# A minibinder for a Cenarchaeum methyltransferase

The target was the methylated-DNA--[protein]-cysteine S-methyltransferase of an unclassified Cenarchaeum.

Target sequence: MNNAERVYKKLMEVPSGMVVSYGELARAAGMVNGSRAVGRIMSRNPYPGIVPCHRVIMSDGKLGGYGYGGTNVKANMLQKEGVPIEGNRVRDKTRIYYFPD

Starting binder sequence: MKNEIEKVLELKLKENADKEKAVIEMYVRIYKISGIIAEHYIPFKDKEGKIQRVRVKLLEYDEEKKKGALKVRAEDEEIFEAFKEYLEKNYEIL

In silico complex, binder last:
């Protein structure tokens, strides 16, 4: 299983209504200092909506980009999943998903 | 929740389909990696270039016959019809 497949597999575990940081996703996929690499994997995601890359955010809560309509579409998808969005940020810390060790 | 359209579409993959972008084929590839079957919130561009979204779940897939069934939930009939047109790029709707 390559790094992209490990990232996709882990990201599929993040439920609707939750979000995960690039860094936490990298950690869970077994990638040392892998946040930038996860960003590249997400930008190349051939499975939009199926692999929920819209649920991946920056560690400070900023949404970042989304290749299928930009940040506003990402925000709308998260809002429909019940994630409160304010100023293109997730401020509600209870929405941050952490993988079990 | 209210006013949503929910219908099942039976689909057969066209001979000239783009298998890399066809929804059911993407679903199956991810299922083989993850083992997870779920309802997904799929973005798509309609004929006018506007980003629309629907919820889909793969109900059936016959790899030999290249047929599948999708449950589609759309916010209204217009979005549902736009998604059918999007699917027709790669599928015959049965």
């Amino acid at each position: 299983m390559n790094n992209a497949e490990r990232v996709y597999k882990k990201l599929m575990e993040v439920p609707s209504g939750m979000v995960v940081s690039y860094g936490e996703l990298a950690r869970a996929a077994g990638m040392v200092n892998g946040s930038r690499a996860v960003g590249r994997i997400m930008s190349r995601n051939p499975y939009p909506g199926i692999v929920p890359c819209h649920r991946v955010i920056m560690s400070d809560g900023k949404l970042g980009g989304y290749g299928y309509g930009g940040t506003n579409v990402k925000a709308n998808m998260l809002q429909k999943e019940g994630v409160p969005i304010e100023g293109n940020r997730v401020r509600d810390k209870t929405r941050i998903y952490y993988f079990p060790d | 929740m209210k006013n949503e359209i929910e219908k099942v579409l039976e689909l057969k993959l066209k001979e000239n389909a783009d298998k890399e972008k066809a929804v059911i084929e993407m679903y199956v590839r991810i299922y083989k990696i993850s083992g997870i079957i779920a309802e997904h919130y799929i973005p798509f561009k309609d004929k006018e270039g506007k980003i629309q979204r629907v919820r889909v779940k793969l109900l059936e897939y016959d790899e030999e016959k290249k047929k599948g069934a999708l449950k589609v939930r759309a916010e209204d009939e217009e979005i549902f019809e736009a998604f059918k047109e999007y699917l027709e790029k790669n599928y015959e709707i049965l």

All structures were modeled, and the effects on binding are predictions that no experiment has tested.

## The first helix and the neighboring strands

Trial 1 made the swaps S34V/Y41L in the starting design, the initial baseline. Binder S34, in the first helix, lay against target M12, while Y41, in the second strand, touched target M77 and K80. Predicted affinity was essentially unchanged, and the swaps were not kept. V34 reached target K9 as well as M12, and L41 retained both of the tyrosine's partners, but binder I36 lost target M12. Gains and losses may have canceled.

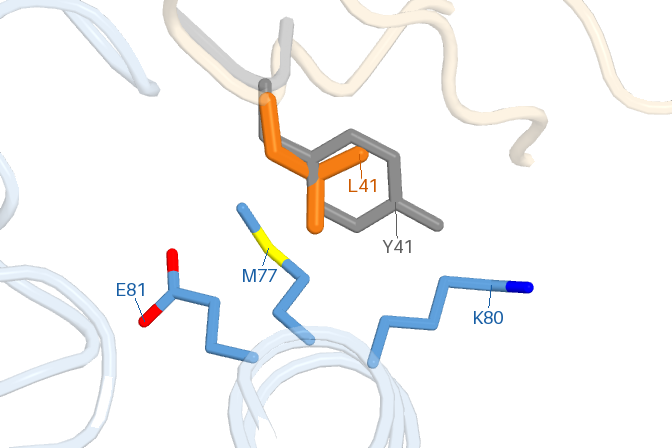
Y41L beside target M77, K80 and E81, with the old side chain in gray, the new one in orange and target residues in blue. These views use one predicted model apiece and draw its polar contacts as dashes; the text follows the consensus of the predictions, so the two can differ.

Trial 2 placed A22S in a binder loop, where the alanine had no lasting contact with the target. The variant scored below the baseline and could not be positioned reliably on the target. An added hydroxyl might have disturbed the loop, but the contacts offered no explanation.

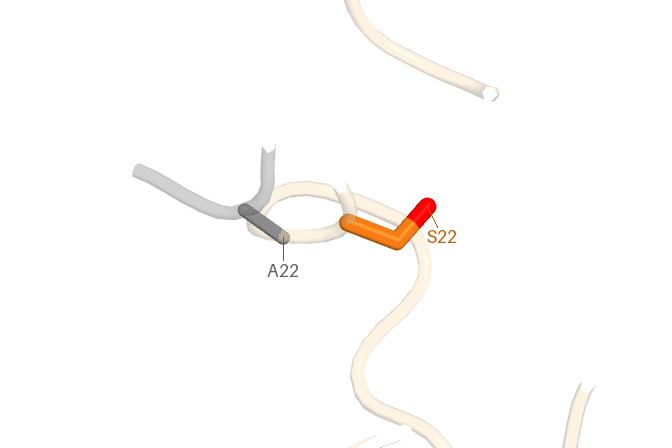
A22S, with no target residue near enough to be drawn.

In trial 3, I42R replaced a second-strand isoleucine that rested on target G49 and I50. The swap was predicted to impair binding, and no dependable model of the complex emerged. A long, charged side chain probably suited this nonpolar stretch of target loop poorly.

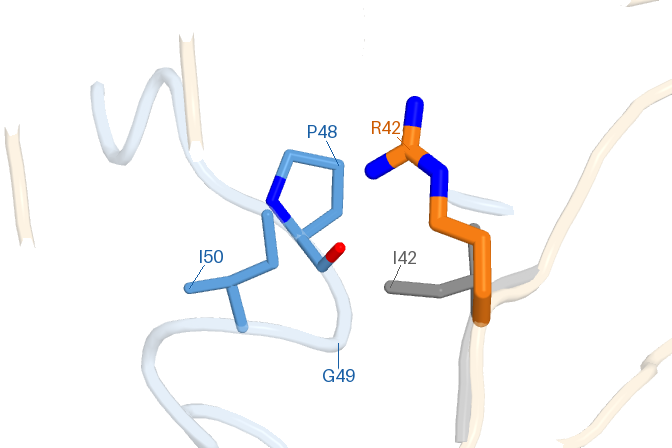
I42R, overlaid on the baseline complex, near target P48, G49 and I50.

Trial 4 tested R29L/I51Q. Binder R29 leaned on target Y47, and I51, in the third strand, grazed target Y68 and G69. Predicted affinity fell, and the binder's placement became uncertain. Either the loss of arginine beside the aromatic ring or the added polarity at position 51 could have been responsible.

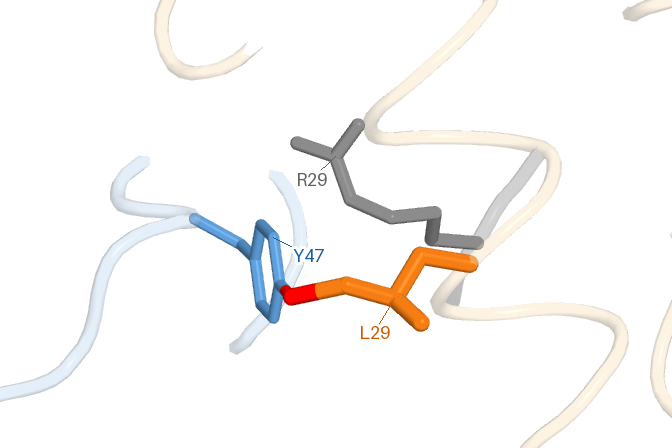
R29L next to target Y47.

Trial 5 combined I33V/I42V/E75K. Binder I33 touched target E5, I42 touched target G49 and I50, and E75 formed a salt bridge with target K80. The variant was predicted to bind more weakly and had no well-defined bound arrangement. Turning the salt bridge into a pair of like charges was a plausible cause, although the charge reversal was not tested alone.

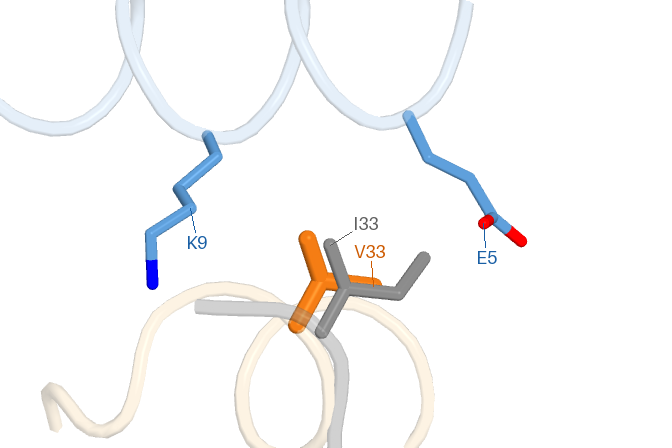
I33V, overlaid on the baseline complex, near target E5 and K9.

In trial 6, V23Y/P43M enlarged a helix valine that skimmed target I50 and a strand proline that sat against target P48. The pair scored below the baseline, with a model too uncertain to reveal new contacts. The larger side chains may have crowded the target loop, or the strand may have missed proline's rigidity.

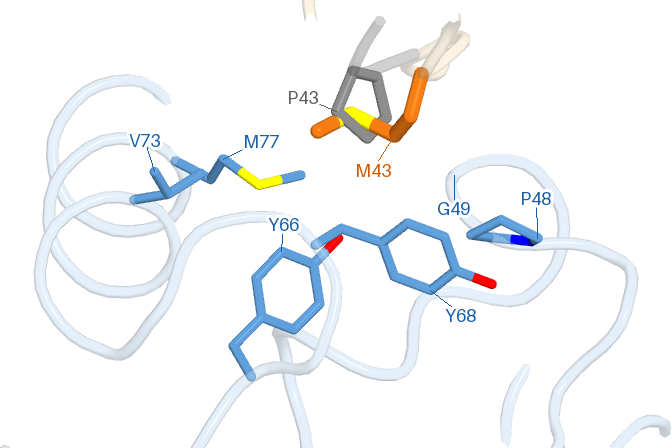
P43M among target P48, G49, Y66, Y68, V73 and M77.

Trial 7 introduced I36Y at a binder loop position in contact with target M12. This design was predicted to bind worse, and how it would sit on the target was unclear. A broad ring with a polar tip may have fitted the methionine less well than compact isoleucine did.

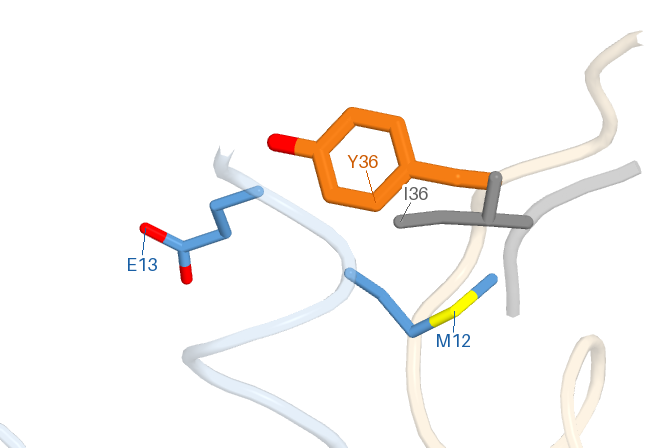
I36Y beside target M12 and E13.

Trial 8 made the conservative swaps M26L/Y41F/I51L. Binder M26 touched target Y47, Y41 lay on target M77 and K80, and I51 just reached target Y68 and G69. Together the swaps were predicted to impair binding. No reliable complex was obtained, and the effects of altered branching and a missing hydroxyl could not be separated.

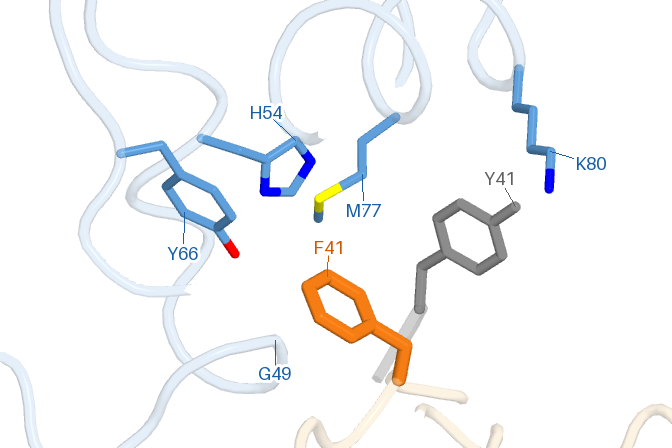
Y41F with target G49, H54, Y66, M77 and K80.

In trial 9, R29L/I33H changed the helix residues that met target Y47 and E5, respectively. Predicted affinity fell, and the binding geometry was left unresolved. Both variants containing R29L had now fared poorly, which cast suspicion on the leucine, but each carried another swap as well.

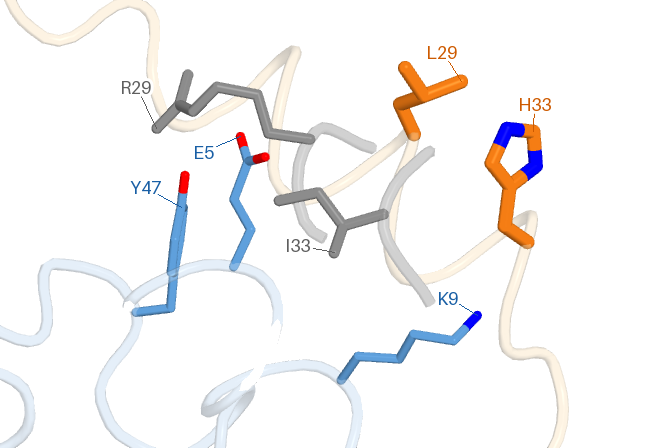
R29L/I33H, overlaid on the baseline complex, near target E5, K9 and Y47.

Trial 10 returned to the loop isoleucine over target M12 with I36F. The variant was predicted to bind more weakly and could not be placed with confidence. Since phenylalanine lacks tyrosine's hydroxyl, the shared aromatic ring seemed the likelier difficulty at this position.

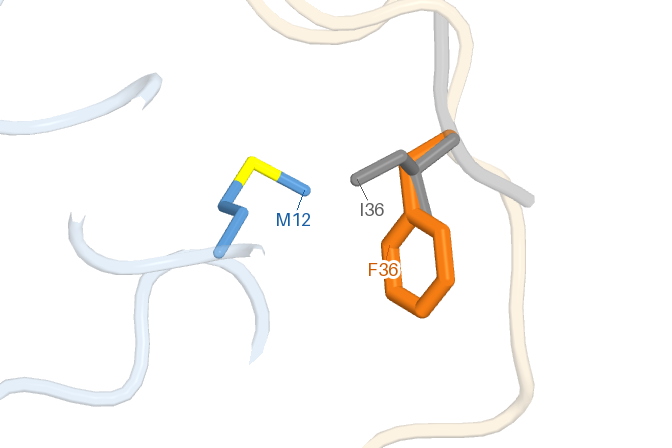
I36F next to target M12.

Trial 11 made the single swap Y27I in the first helix, where the tyrosine pressed against target I50. The design was predicted to bind far more tightly and became the baseline. I27 still touched target I50, and binder M26 now joined it there, while binder R29 lost target Y47 and binder I42 lost target I50. The smaller aliphatic side chain probably let the helix settle more comfortably against the target loop, although the modest change in contacts did not fully explain so large a gain.

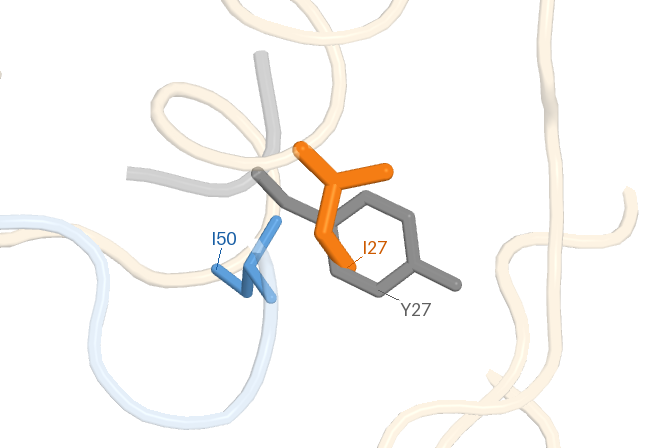
Y27I beside target I50.

## The strand face opposite target M77 and K80

Trial 12 added R53W to the baseline carrying I27. In that design, the third-strand arginine donated a hydrogen bond to the backbone of target Y68. The swap was predicted to impair binding. W53 spread across target Y66, Y68, V73 and M77, but the backbone hydrogen bond disappeared, as did one between binder Y41 and target K80. The broader nonpolar contact apparently failed to repay the loss of these polar interactions.

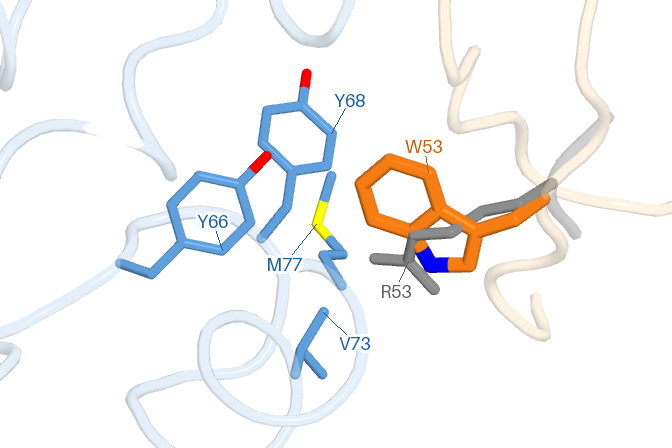
R53W among target Y66, Y68, V73 and M77.

In trial 13, Y41L/R55F altered the second and third strands. Binder Y41 touched target M77 and hydrogen-bonded to target K80, a residue that binder R55 only brushed. Predicted affinity rose, and both swaps entered the baseline. L41 lay against target M77, K80 and E81, F55 rested on K80, and binder P43 and I51 gained contacts with target M77 and V73, respectively. Phenylalanine may have helped by covering the lysine's hydrocarbon stem and removing a nearby positive charge. Y41L had been part of a neutral pair in trial 1, but in a different background, so the credit could not be divided.

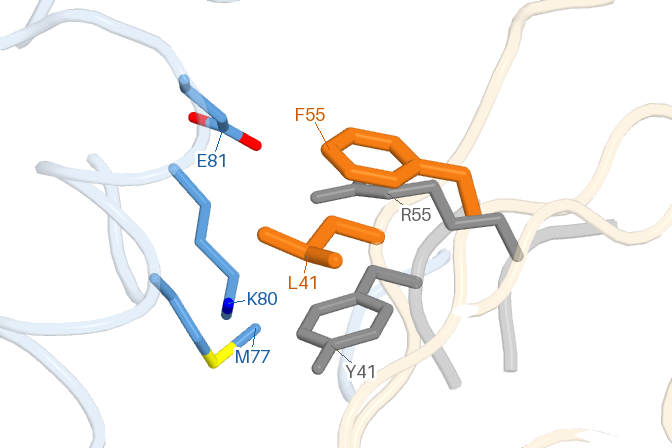
Y41L/R55F with target M77, K80 and E81.

Trial 14 tested L41R/F44V/R53I. Binder L41 touched target M77, K80 and E81, and F44 had no steady partner. Binder R53 now lay along target N76, M77 and K80, with a hydrogen bond to N76. The variant scored far below the baseline. R41 formed a salt bridge with target E81, a hydrogen bond to target S16 and a backbone hydrogen bond with target G49, but it also approached the target's own R55. I53 kept target M77 and K80 and lost N76. Charge repulsion, the cost of stripping water from arginine and the lost packing may together have outweighed the new polar bonds.

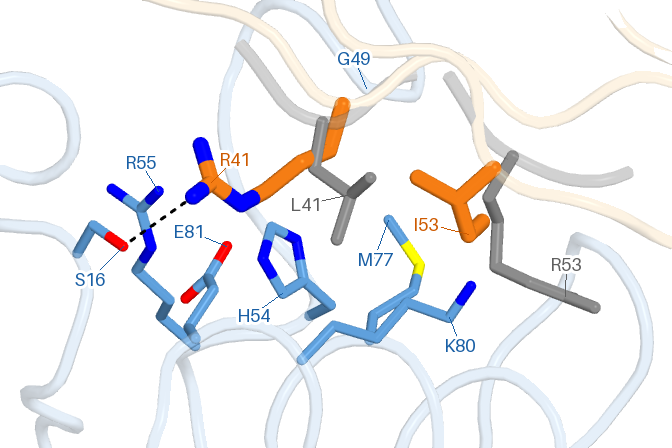
L41R/R53I near target S16, G49, H54, R55, M77, K80 and E81.

## Helix and strands around the target loop from P46 to V51

Trial 15 combined V23L/M26K/R53Y. In the binder's helix, V23 scarcely reached target I50 and M26 touched target Y47 and I50, while in the sheet R53 met target N76, M77 and K80. The combination was predicted to improve binding and became the baseline. L23 made full contact with target I50. K26 preserved the methionine's contacts and added a hydrogen bond to the backbone of target P46. Y53 kept the arginine's partners, including the hydrogen bond to N76, and extended to target V73. The backbone of binder K45 also gained a hydrogen bond to target Y68. Lysine and tyrosine each offer a nonpolar body with a polar tip, which may have suited these sites, though no swap was isolated.

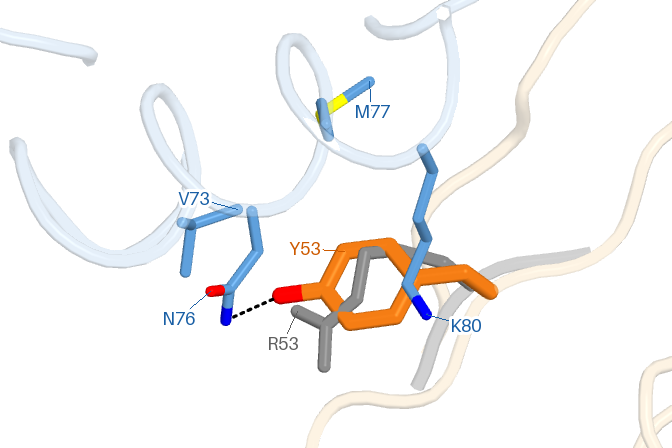
R53Y beside target V73, N76, M77 and K80.

In trial 16, P43Y replaced a proline that by now touched target P48, Y68 and M77. The design was predicted to bind worse. Y43 contacted target Y66, Y68, V73 and M77 and hydrogen-bonded to the Y68 backbone, but it gave up P48. Binder K45 and I51 also lost their interactions with target Y68, and binder Y53 lost target V73. The ring seemed to gain its contacts at its neighbors' expense, in keeping with the crowding suspected for methionine in trial 6.

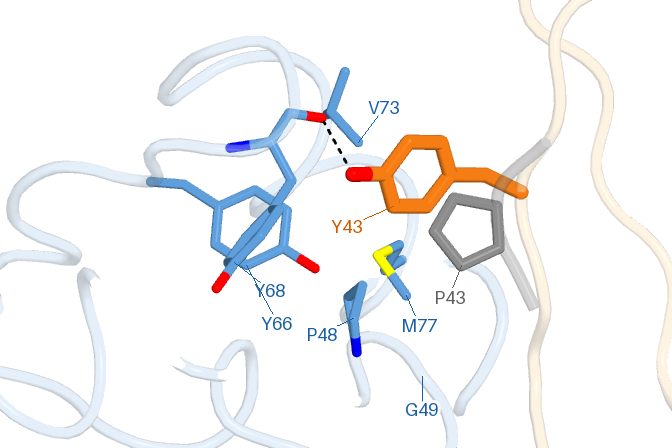
P43Y among target P48, G49, Y66, Y68, V73 and M77.

Trial 17 made the swaps I30A/L41F. Binder I30 nestled among target M12, Y47, I50 and V51, and L41 lay against target M77, K80 and E81. Predicted affinity fell sharply. F41 kept the leucine's partners, whereas A30 reached only M12. Binder L23 and K26 both lost target I50, and K26 no longer bonded to target P46. This pattern suggested that an unfilled hydrophobic site had loosened the helix, although a cost from phenylalanine could not be excluded.

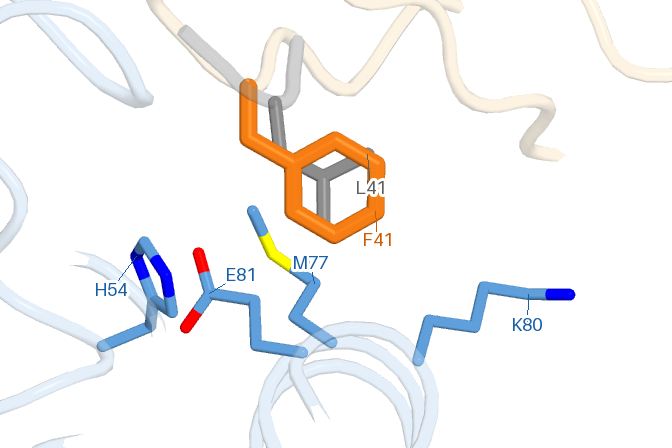
L41F with target H54, M77, K80 and E81.

Trial 18 used I42V to trim a side chain that rested on target G49. The variant scored about level with the baseline, which was retained. V42 made only glancing contact with G49, and binder F55 slipped away from target K80. Isoleucine's extra methyl group apparently mattered little in this background.

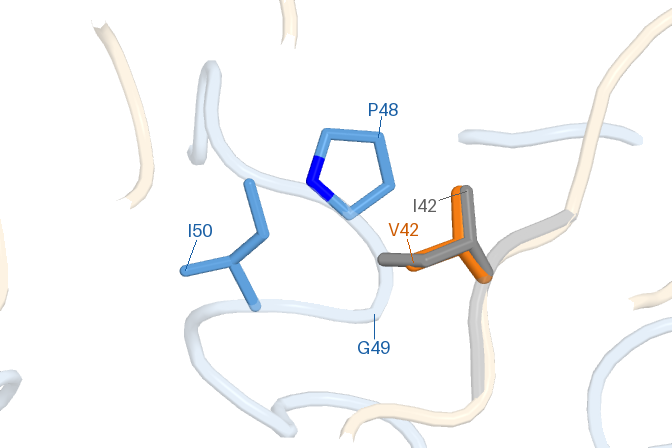
I42V near target P48, G49 and I50.

In trial 19, I30M/I42M replaced the isoleucine set among target M12, Y47, I50 and V51 and the one on target G49. The variant was predicted to bind more weakly. Both methionines kept those partners, and M30 added target Y8. However, binder H40 lost its hydrogen bond to the backbone of target G49, and binder P43 lost target P48. One or both of the longer, more flexible side chains may have nudged the second strand away from the loop.

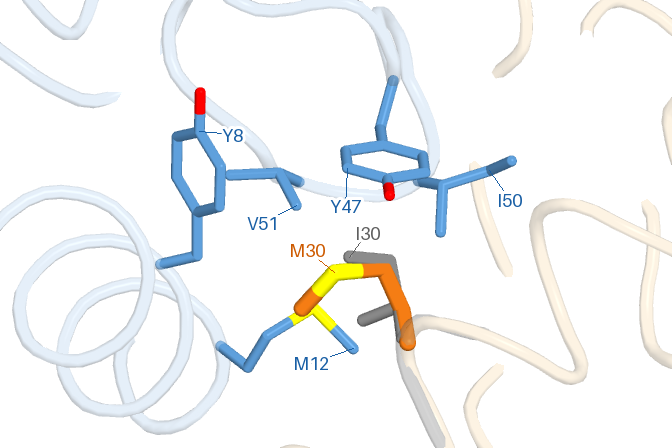
I30M among target Y8, M12, Y47, I50 and V51.

## The interface as a whole

The best design was that of trial 15, carrying V23L/M26K/Y27I/Y41L/R53Y/R55F. It was predicted to bind far more tightly than the starting design, and its interface was modeled with confidence.

Final binder sequence: MKNEIEKVLELKLKENADKEKALIEKIVRIYKISGIIAEHLIPFKDKEGKIQYVFVKLLEYDEEKKKGALKVRAEDEEIFEAFKEYLEKNYEIL

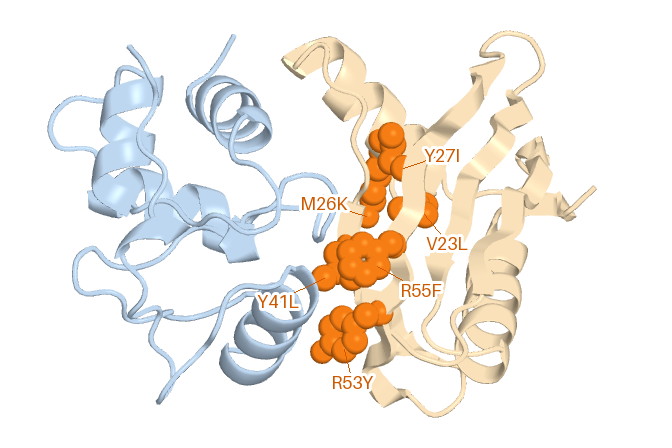
The final complex, with the target in pale blue, the binder in pale orange and side chains that differ from the start as orange spheres.

The predictions favored a binder that surrounded target I50 and its loop with aliphatic side chains. Isoleucine in place of tyrosine at binder position 27 gave the only large gain traced to a single swap, and binder I30 bridged the loop and target M12. Binder L23 and K26 extended this surface, with K26 and H40 supplying hydrogen bonds to the loop's backbone. Compact residues were preferred nearby: isoleucine at binder position 36, isoleucine or valine at 42, and proline at 43.

Against the target helix bearing M77 and K80, the favored combination was leucine at binder position 41, phenylalanine at 55 and, at 53, a tyrosine able both to pack and to hydrogen-bond with target N76. Binder E75 provided a countercharge for target K80.

The predictions argued against aromatic rings at binder position 36, arginine at 42, tyrosine at 43, tryptophan at 53 and serine at 22. Less directly, because the swaps came in groups, they disfavored alanine or methionine at 30, leucine at 29 and positive charge at 41 or 75. New contacts alone did not ensure tighter predicted binding, particularly when they cost a neighboring residue its hydrogen bond.